Reshaping a minibinder for ferrous iron transport protein A

The target is ferrous iron transport protein A from Labrys.

Target sequence: MNNSPTNLPRGGNVVLTASAEAFADEVGIRAALVAANLPLECVVGDWVTVSGCDFAVIRRRWVLADDVASLEITLDHPAGRGLR

Starting binder sequence: SKEEILDMYKKLFAIGKAIAADLGVEEKAAKKIYVKEAAKFDKKQTDEERKKLAKKLKKGTIDEDELPGFMKRLRKKLEKQAEKEAAAKKKNN

The predicted pose of the binder on its target:
Amino acid sequence: MNNSPTNLPRGGNVVLTASAEAFADEVGIRAALVAANLPLECVVGDWVTVSGCDFAVIRRRWVLADDVASLEITLDHPAGRGLR
Amino acid sequence: SKEEILDMYKKLFAIGKAIAADLGVEEKAAKKIYVKEAAKFDKKQTDEERKKLAKKLKKGTIDEDELPGFMKRLRKKLEKQAEKEAAAKKKNN
Repeated sequence: MNNSPTNLPRGGNVVLTASAEAFADEVGIRAALVAANLPLECVVGDWVTVSGCDFAVIRRRWVLADDVASLEITLDHPAGRGLR
Repeated sequence: SKEEILDMYKKLFAIGKAIAADLGVEEKAAKKIYVKEAAKFDKKQTDEERKKLAKKLKKGTIDEDELPGFMKRLRKKLEKQAEKEAAAKKKNN
């Protein structure tokens, strides 16, 4: 099944911290995170929910290639990884 | 040099253009707002400040909190322009 991506600049590229990677792999949602089209309005300190899991936005970085700027958004998973 | 400073402003414009596209602002309007804000910013810069910013942007990445303050003002003006354009489309329908 094909979901249409947004036709305007795709949101920021998603980059995961080591803890977010580990969590995403454990619960099986890494592909959903990489495919997520986060809006450019997500700011550092915001929380985003993907597949029912919450991630913190910790960095917004502009990547410049020739005539194009794209946004890199870094997601982190809370330090309480061993949730009891 | 003048070429390095022009390249710096082209890179800042590329960022502003990406923001405007996400907000749905017409390209011509976005460029007009950018040129005005960039000109105001440039008038207040020393040559030392220009060189420092150009060096940051030459790396090919820049954290959003390292951008000059006029880029935040630019985003706010683009947001207002997007509201204006949306209102105009509503009236035409």

All the structures and binding effects described here are computed, and none has been measured.

What happens when the binder gets phenylalanine in place of Ala18, tyrosine in place of Asp22 and tyrosine in place of Arg75? In the first helix, Ala18 touches target Trp62 and Asp22 touches target Leu40. Arg75, in the fourth helix, sits near the like charge of target Arg60.

Prediction: The mutant ranks higher than the start and becomes the incumbent, the design on which further changes are made. Phe18 meets target Leu40, Trp62, Ala69 and Ser70. Tyr22 lies against the target loops around Arg10 and Pro39, hydrogen bonding to Glu41 and the Leu40 backbone, while Tyr75 only grazes the target. Fuller packing, new hydrogen bonds and less repulsion could all contribute.

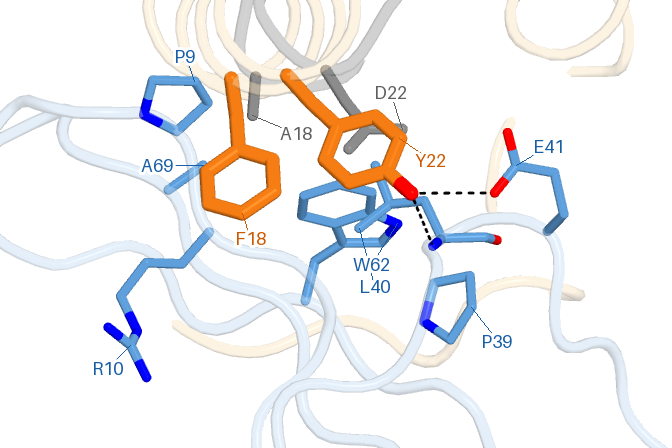
Tyrosine in place of Asp22 and phenylalanine in place of Ala18, with old side chains gray, new ones orange and target residues, including Leu40, Glu41 and Trp62, blue. Throughout, dashed lines are the polar contacts of just the one model drawn; the text goes by what most predictions agree on, which may be fewer bonds.

What about tyrosine in place of Phe18, adding a hydroxyl to the ring beside target Leu40 and Trp62?

Prediction: The ranking is about the same, and the incumbent stays. Tyr18 keeps the ring's contacts, reaches target Pro9 and hydrogen bonds to the backbone of target Gly11. That bond may only repay the cost of taking the hydroxyl out of water.

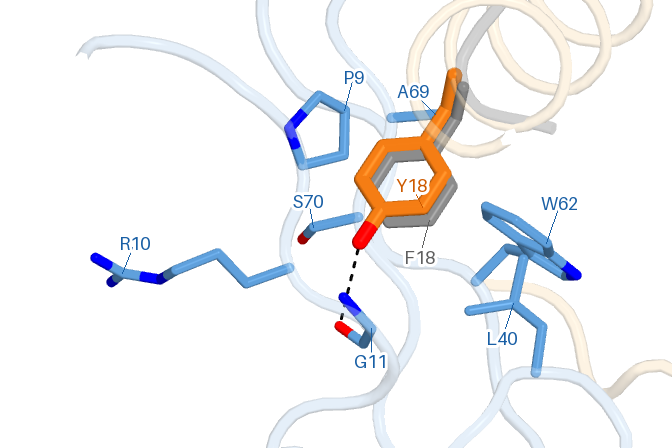
Tyrosine in place of Phe18, near target Pro9, Gly11 and Trp62.

How does the binder fare with tyrosine in place of Glu4, a first-helix residue with no lasting target contact?

Prediction: It is predicted to bind better, so Tyr4 is carried forward. The tyrosine has no lasting target contact either, which leaves the gain unexplained.

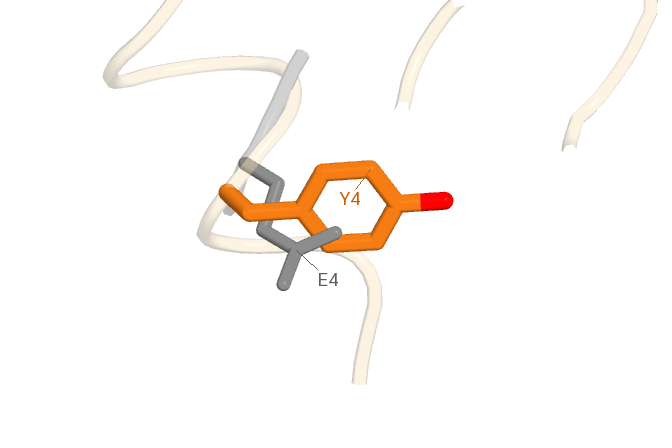
Tyrosine in place of Glu4, with no target residue near enough to draw.

What does tryptophan in place of Glu64 do? This binder loop residue forms both a salt bridge and a backbone hydrogen bond with target Arg60.

Prediction: Predicted binding is essentially unchanged, and Glu64 stays. Trp64 preserves the backbone bond and lies against target Leu40, Arg60, Trp62 and Leu71. The added packing may roughly offset the lost salt bridge.

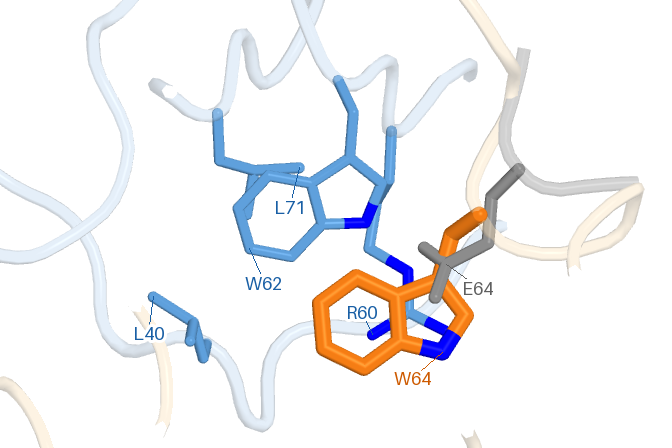
Tryptophan in place of Glu64, near target Leu40, Arg60, Trp62 and Leu71.

What comes of asparagine in place of Tyr22 with tyrosine in place of Ile62? Tyr22 spans the target's Arg10 and Leu40 loops, while Ile62, in the binder's strand, pairs its backbone with target Trp62.

Prediction: The pair is strongly disfavored by the calculation. Asn22 hydrogen bonds to the backbone of target Arg10 and Gly11 but gives up the bonds to Leu40 and Glu41. Binder Tyr62 adds contact with target Trp62 and Leu64. Losing the ring at 22 is a plausible cause, though neither change is isolated.

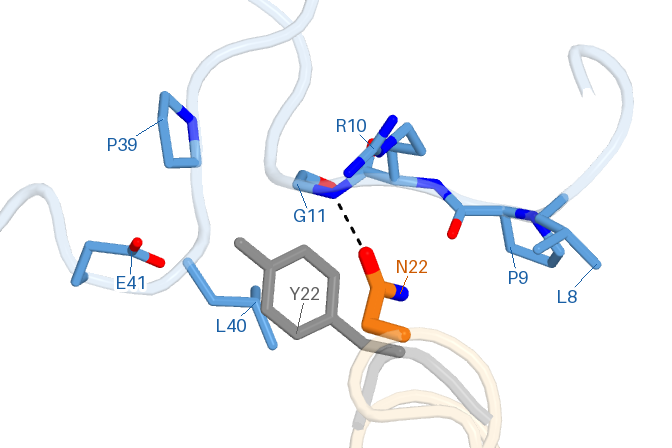
Asparagine in place of Tyr22, near target Arg10, Gly11, Leu40 and Glu41.

What if two starting residues return, with aspartate in place of Tyr22 and arginine in place of Tyr75? Tyr22 hydrogen bonds to target Leu40 and Glu41, which Tyr75 only brushes.

Prediction: This mutant ranks lower. Asp22 touches only target Leu40, and Arg75 again sits near target Arg60. Lost loop contacts and renewed repulsion may share the blame.

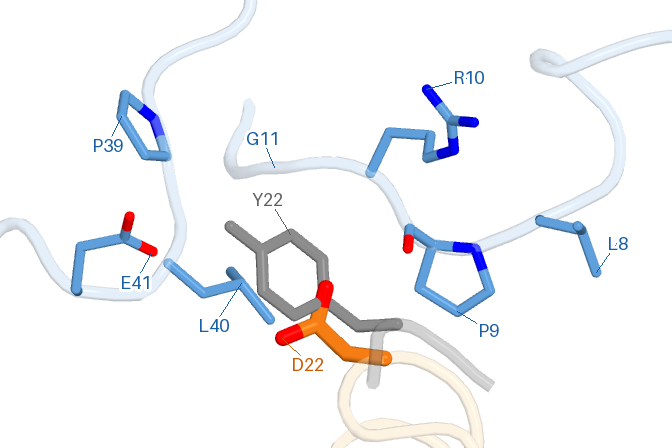
Aspartate in place of Tyr22, near target Arg10, Leu40 and Glu41.

How do lysine in place of Ile15, isoleucine in place of Glu64 and phenylalanine in place of Tyr75 work together? Ile15, in the first helix, rests on target Trp62 and Leu64, Glu64 pairs with target Arg60, and Tyr75 skims target Leu40 and Glu41.

Prediction: Predicted binding is far weaker, and the binder cannot be placed reliably on the target. There are no new contacts to read, but putting a charge on a hydrophobic patch while removing a salt bridge is likely to be costly.

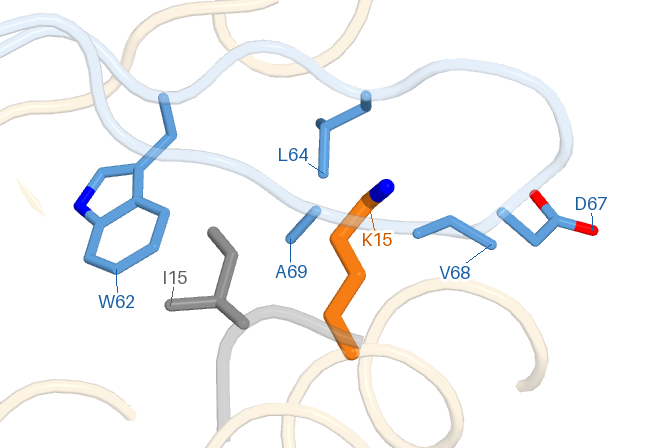
Lysine in place of Ile15, overlaid on the incumbent's pose near target Trp62 and Leu64.

Does tyrosine in place of Lys11 matter, where the binder's first helix leans on target Leu64?

Prediction: The two designs rank about level, so Lys11 remains. Tyr11 touches the same leucine, suggesting that either a ring or lysine's carbon chain can cover it.

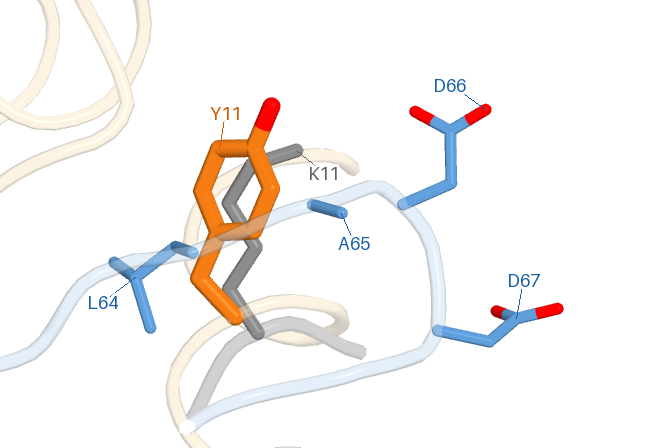
Tyrosine in place of Lys11, near target Leu64 and Asp67.

What follows from phenylalanine in place of Ile15 and tyrosine in place of Ile62? Binder Ile15 contacts target Trp62 and Leu64, and binder Ile62 bonds to that tryptophan's backbone.

Prediction: The mutant is predicted to bind worse. Phe15 keeps the same partners and Tyr62 reaches target Leu64, but binder Asp63 and Glu64 lose their packing against target Arg59 and Arg60, respectively. Two larger rings may crowd this part of the interface.

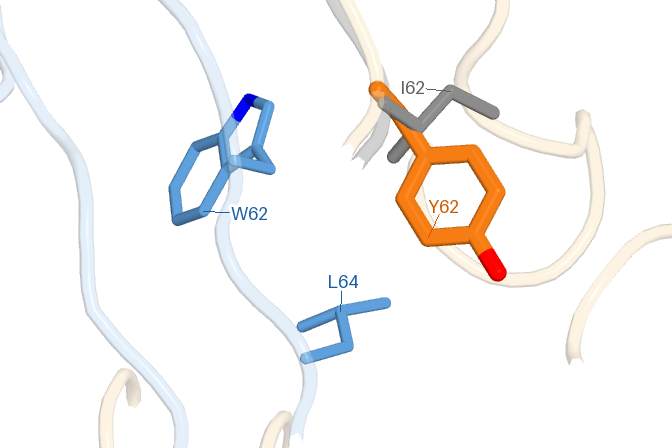
Tyrosine in place of binder Ile62, near target Trp62 and Leu64.

What about phenylalanine in place of Tyr22? This removes only the hydroxyl from a residue that spans the target loops and hydrogen bonds to their Leu40 and Glu41.

Prediction: It ranks far lower. Phe22 makes only glancing contact with target Pro9 and Glu41, and binder Phe18 loses target Leu40 and Ala69. Since this change comes alone, it points to the hydroxyl, whose hydrogen bonds probably hold the ring in its seat.

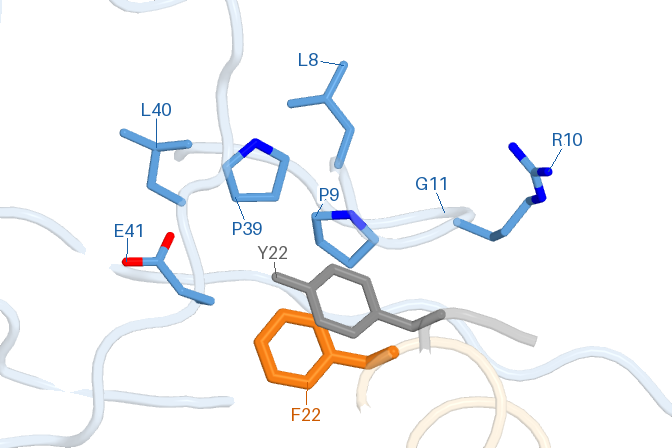
Phenylalanine in place of Tyr22, near target Pro9, Leu40 and Glu41.

What is the effect of serine in place of Glu26 and tyrosine in place of Glu79? Neither glutamate, the first in a binder loop and the second in the fourth helix, keeps contact with the target.

Prediction: The mutant is favored by the calculation and becomes the incumbent. Tyr79 lies against target Glu41 and hydrogen bonds to it, while Ser26 stays out of the interface. Binder Ile19 and Tyr75 now rest on target Leu40, and binder Met71 on target Trp62. Trading an acid for a hydrogen bond donor near Glu41 plausibly helps, although Ser26 may contribute too.

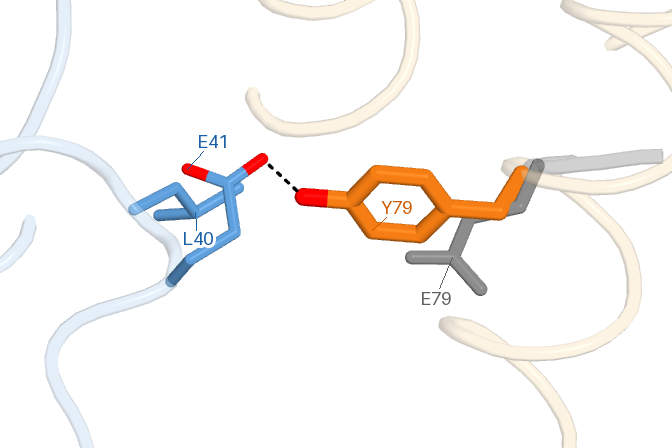
Tyrosine in place of Glu79, near target Leu40 and Glu41.

How does the binder's strand respond to valine in place of Ile62 and asparagine in place of Asp63? Ile62 bonds to the backbone of target Trp62, and Asp63 touches target Arg59.

Prediction: The ranking hardly moves, and the incumbent stands. Both contacts survive, suggesting that neither depends on isoleucine's extra carbon or aspartate's charge.

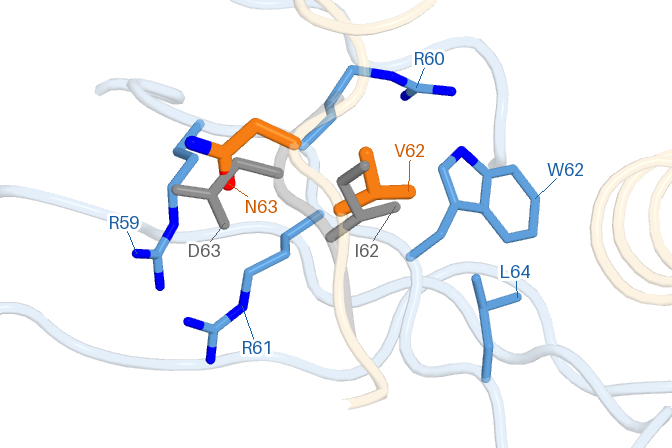
Valine in place of Ile62 and asparagine in place of Asp63, near target Arg59 and Trp62.

What happens with isoleucine in place of Ala14, a small first-helix residue facing target Asp67 and Val68?

Prediction: Predicted binding is weaker. Ile14 adds contact with target Leu64 and Ala69, but the binder's fourth helix loses Met71's contact with target Trp62, Tyr75's with Leu40 and Tyr79's hydrogen bond to Glu41. The bulkier side chain may act as a wedge, gaining locally while loosening the fit elsewhere.

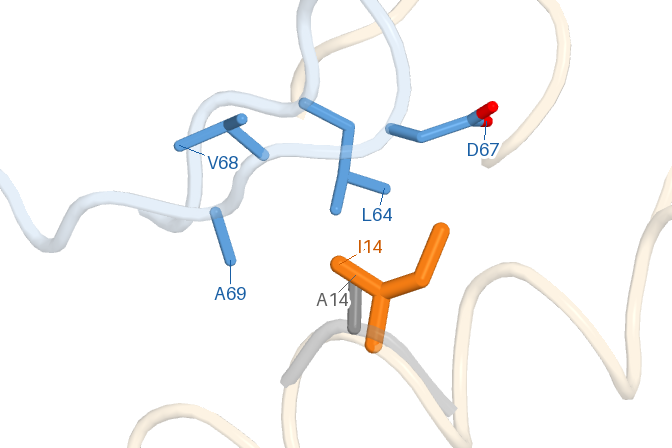
Isoleucine in place of Ala14, near target Leu64, Asp67, Val68 and Ala69.

What about alanine in place of Tyr22 with glutamate in place of Lys31? Tyr22 bridges the target loops, whereas Lys31, in the binder's second helix, has no regular target partner.

Prediction: The combination is disfavored by the calculation. Ala22 touches only target Arg10, with no hydrogen bonds. Binder Ala21 and Leu23 pick up loop contacts, but these apparently cannot replace the tyrosine. Any effect of Glu31 cannot be separated out.

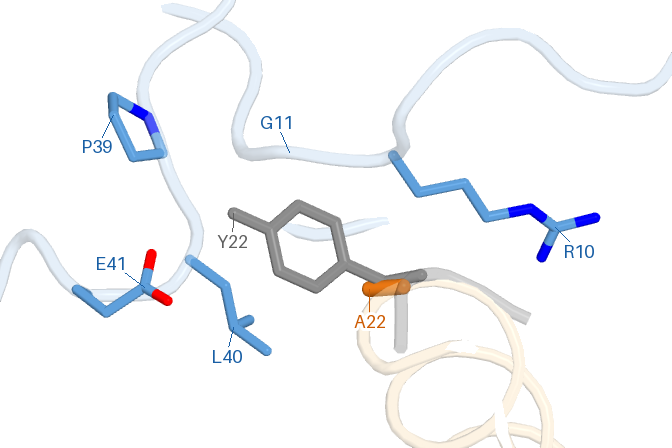
Alanine in place of Tyr22, near target Arg10, Leu40 and Glu41.

What results from lysine in place of Ile15, serine in place of Thr61 and phenylalanine in place of Tyr75? Ile15 covers target Trp62 and Leu64, the strand's Thr61 touches target Arg61 and Val63, and Tyr75 now meets target Leu40 and hydrogen bonds to target Arg60.

Prediction: The mutant is predicted to bind far worse, and the binder shifts on the target. Ser61 keeps its partners and Phe75 meets target Trp62, but Lys15 merely grazes target Ala65, and binder Phe18 leaves Trp62. Lysine's poor match to the hydrophobic patch is again a suspect, though both Lys15 mutants also carry Phe75.

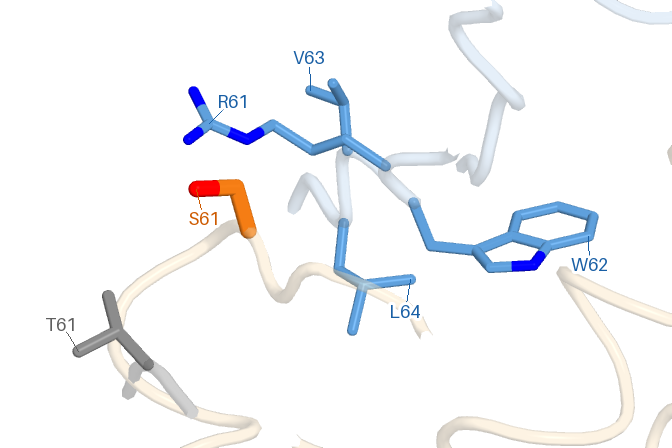
Serine in place of Thr61, near target Arg61 and Val63, with the old binder overlaid on the new pose.

How does the binder fare with alanine in place of Phe18, lysine in place of Ala21 and glutamate in place of Lys51? Phe18 contacts target Trp62, Ala69 and Ser70. The others, in the first and third helices, have no stable target contact.

Prediction: It ranks lower than the incumbent. Ala18 retains target Trp62 and Ala69 but loses Ser70, Lys21 just brushes target Pro9, and Glu51 stays clear. Binder Glu64 and Met71 also stop packing against Trp62. The space left by the ring is a likely contributor.

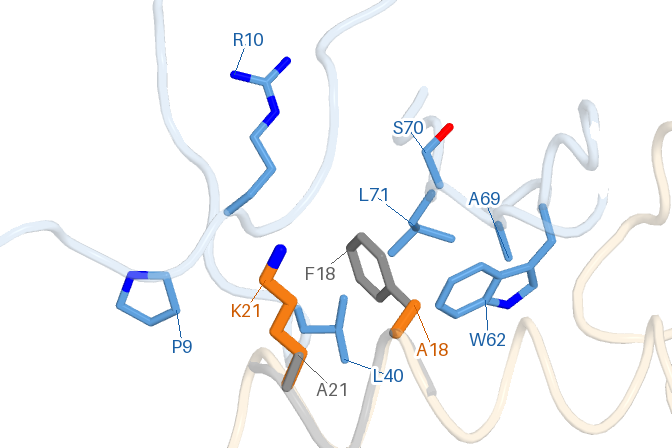
Alanine in place of Phe18 and lysine in place of Ala21, near target Pro9, Trp62 and Ser70.

What do arginine in place of Phe18 and lysine in place of Glu64 do together? Both old residues touch target Trp62, and Glu64 also hydrogen bonds to it and forms the salt bridge with target Arg60.

Prediction: The calculation strongly disfavors this mutant and finds no dependable arrangement for the complex. Presumably Arg18 brings charge to a largely nonpolar site while Lys64 turns attraction to Arg60 into repulsion.

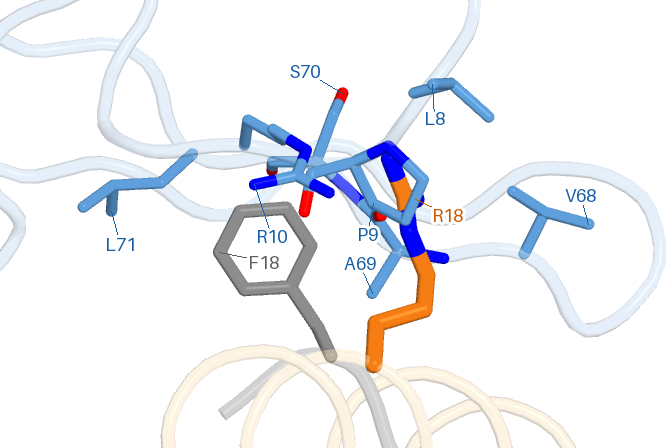
Arginine in place of Phe18, overlaid on the incumbent's pose near target Arg10, Ala69 and Ser70.

What if asparagine in place of Tyr22 accompanies tryptophan in place of Glu64? Tyr22 bonds to target Leu40 and Glu41, and Glu64 to target Arg60 and Trp62.

Prediction: Predicted binding is much weaker. Asn22 bonds to the backbone of target Arg10 instead, and Trp64 reaches target Leu71 but forfeits the salt bridge. Because Trp64 alone was about neutral in an earlier incumbent, suspicion falls mainly on Asn22.

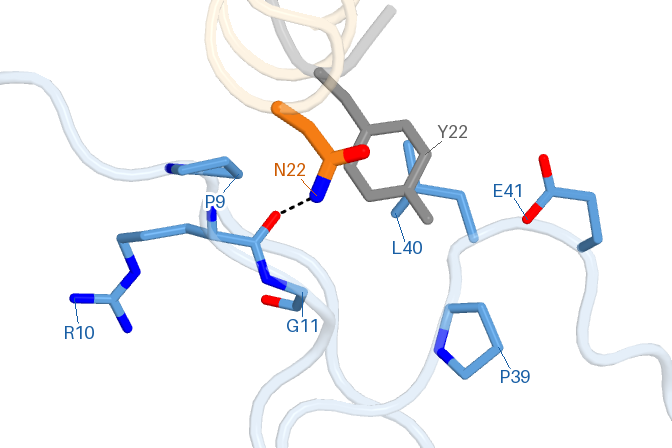
Asparagine in place of Tyr22, near target Arg10, Pro39, Leu40 and Glu41.

What about asparagine in place of Tyr22 with glutamate in place of Tyr79? Both tyrosines hydrogen bond to target Glu41.

Prediction: This mutant ranks far lower, and the incumbent is kept. Asn22 again bonds to the backbone of target Arg10, and Glu79 finds no lasting partner. Losing both tyrosines' hold on Glu41 probably contributes to the drop.

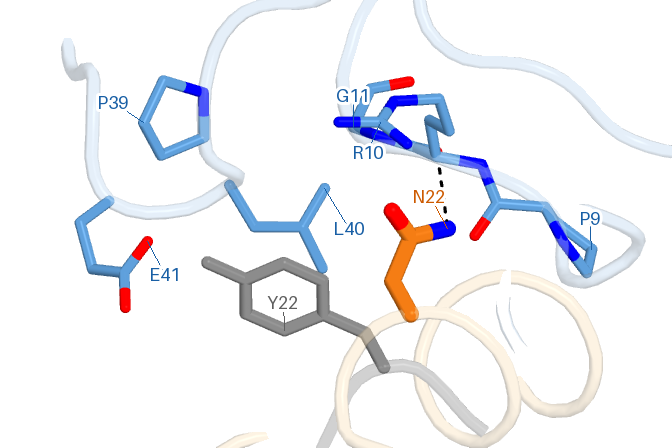
Asparagine in place of Tyr22, beside target Arg10, Gly11, Leu40 and Glu41.

The best design overall carries Tyr4, Phe18, Tyr22, Ser26, Tyr75 and Tyr79. It ranks far higher than the start, and its interface is predicted with confidence.

Final binder sequence: SKEYILDMYKKLFAIGKFIAAYLGVSEKAAKKIYVKEAAKFDKKQTDEERKKLAKKLKKGTIDEDELPGFMKRLYKKLYKQAEKEAAAKKKNN

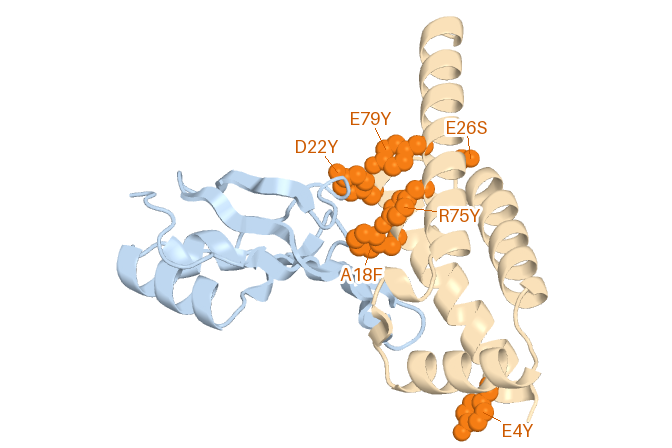
The final complex, with the target pale blue, the binder pale orange and side chains that differ from the start as orange spheres.

The predictions favor a binder that covers the target's hydrophobic surface around Trp62, Leu64 and Ala69 with nonpolar side chains, here Ile15, Phe18, Ile19 and Met71, while keeping position 14 small. Tyrosine serves about as well as phenylalanine at 18. Alongside, binder residues 60 to 64 pair their backbone with the target's strand, and Glu64 complements target Arg60, although tryptophan is tolerated there.

At the target loops, the clearest computed preference is for tyrosine at binder position 22, where the ring supplies packing and the hydroxyl supplies hydrogen bonding. Every mutant that gives it up ranks lower. Binder Tyr75 and Tyr79 extend the same chemistry to target Leu40, Arg60 and Glu41, though neither is tested alone, and Tyr4 is favored for reasons the contacts do not reveal.

The predictions argue against extra bulk at binder position 14 and, on the evidence of combined changes, against positive charge at 15, 18, 64 or 75 and large rings at both 15 and 62. They favor added contacts chiefly when the rest of the interface stays in place.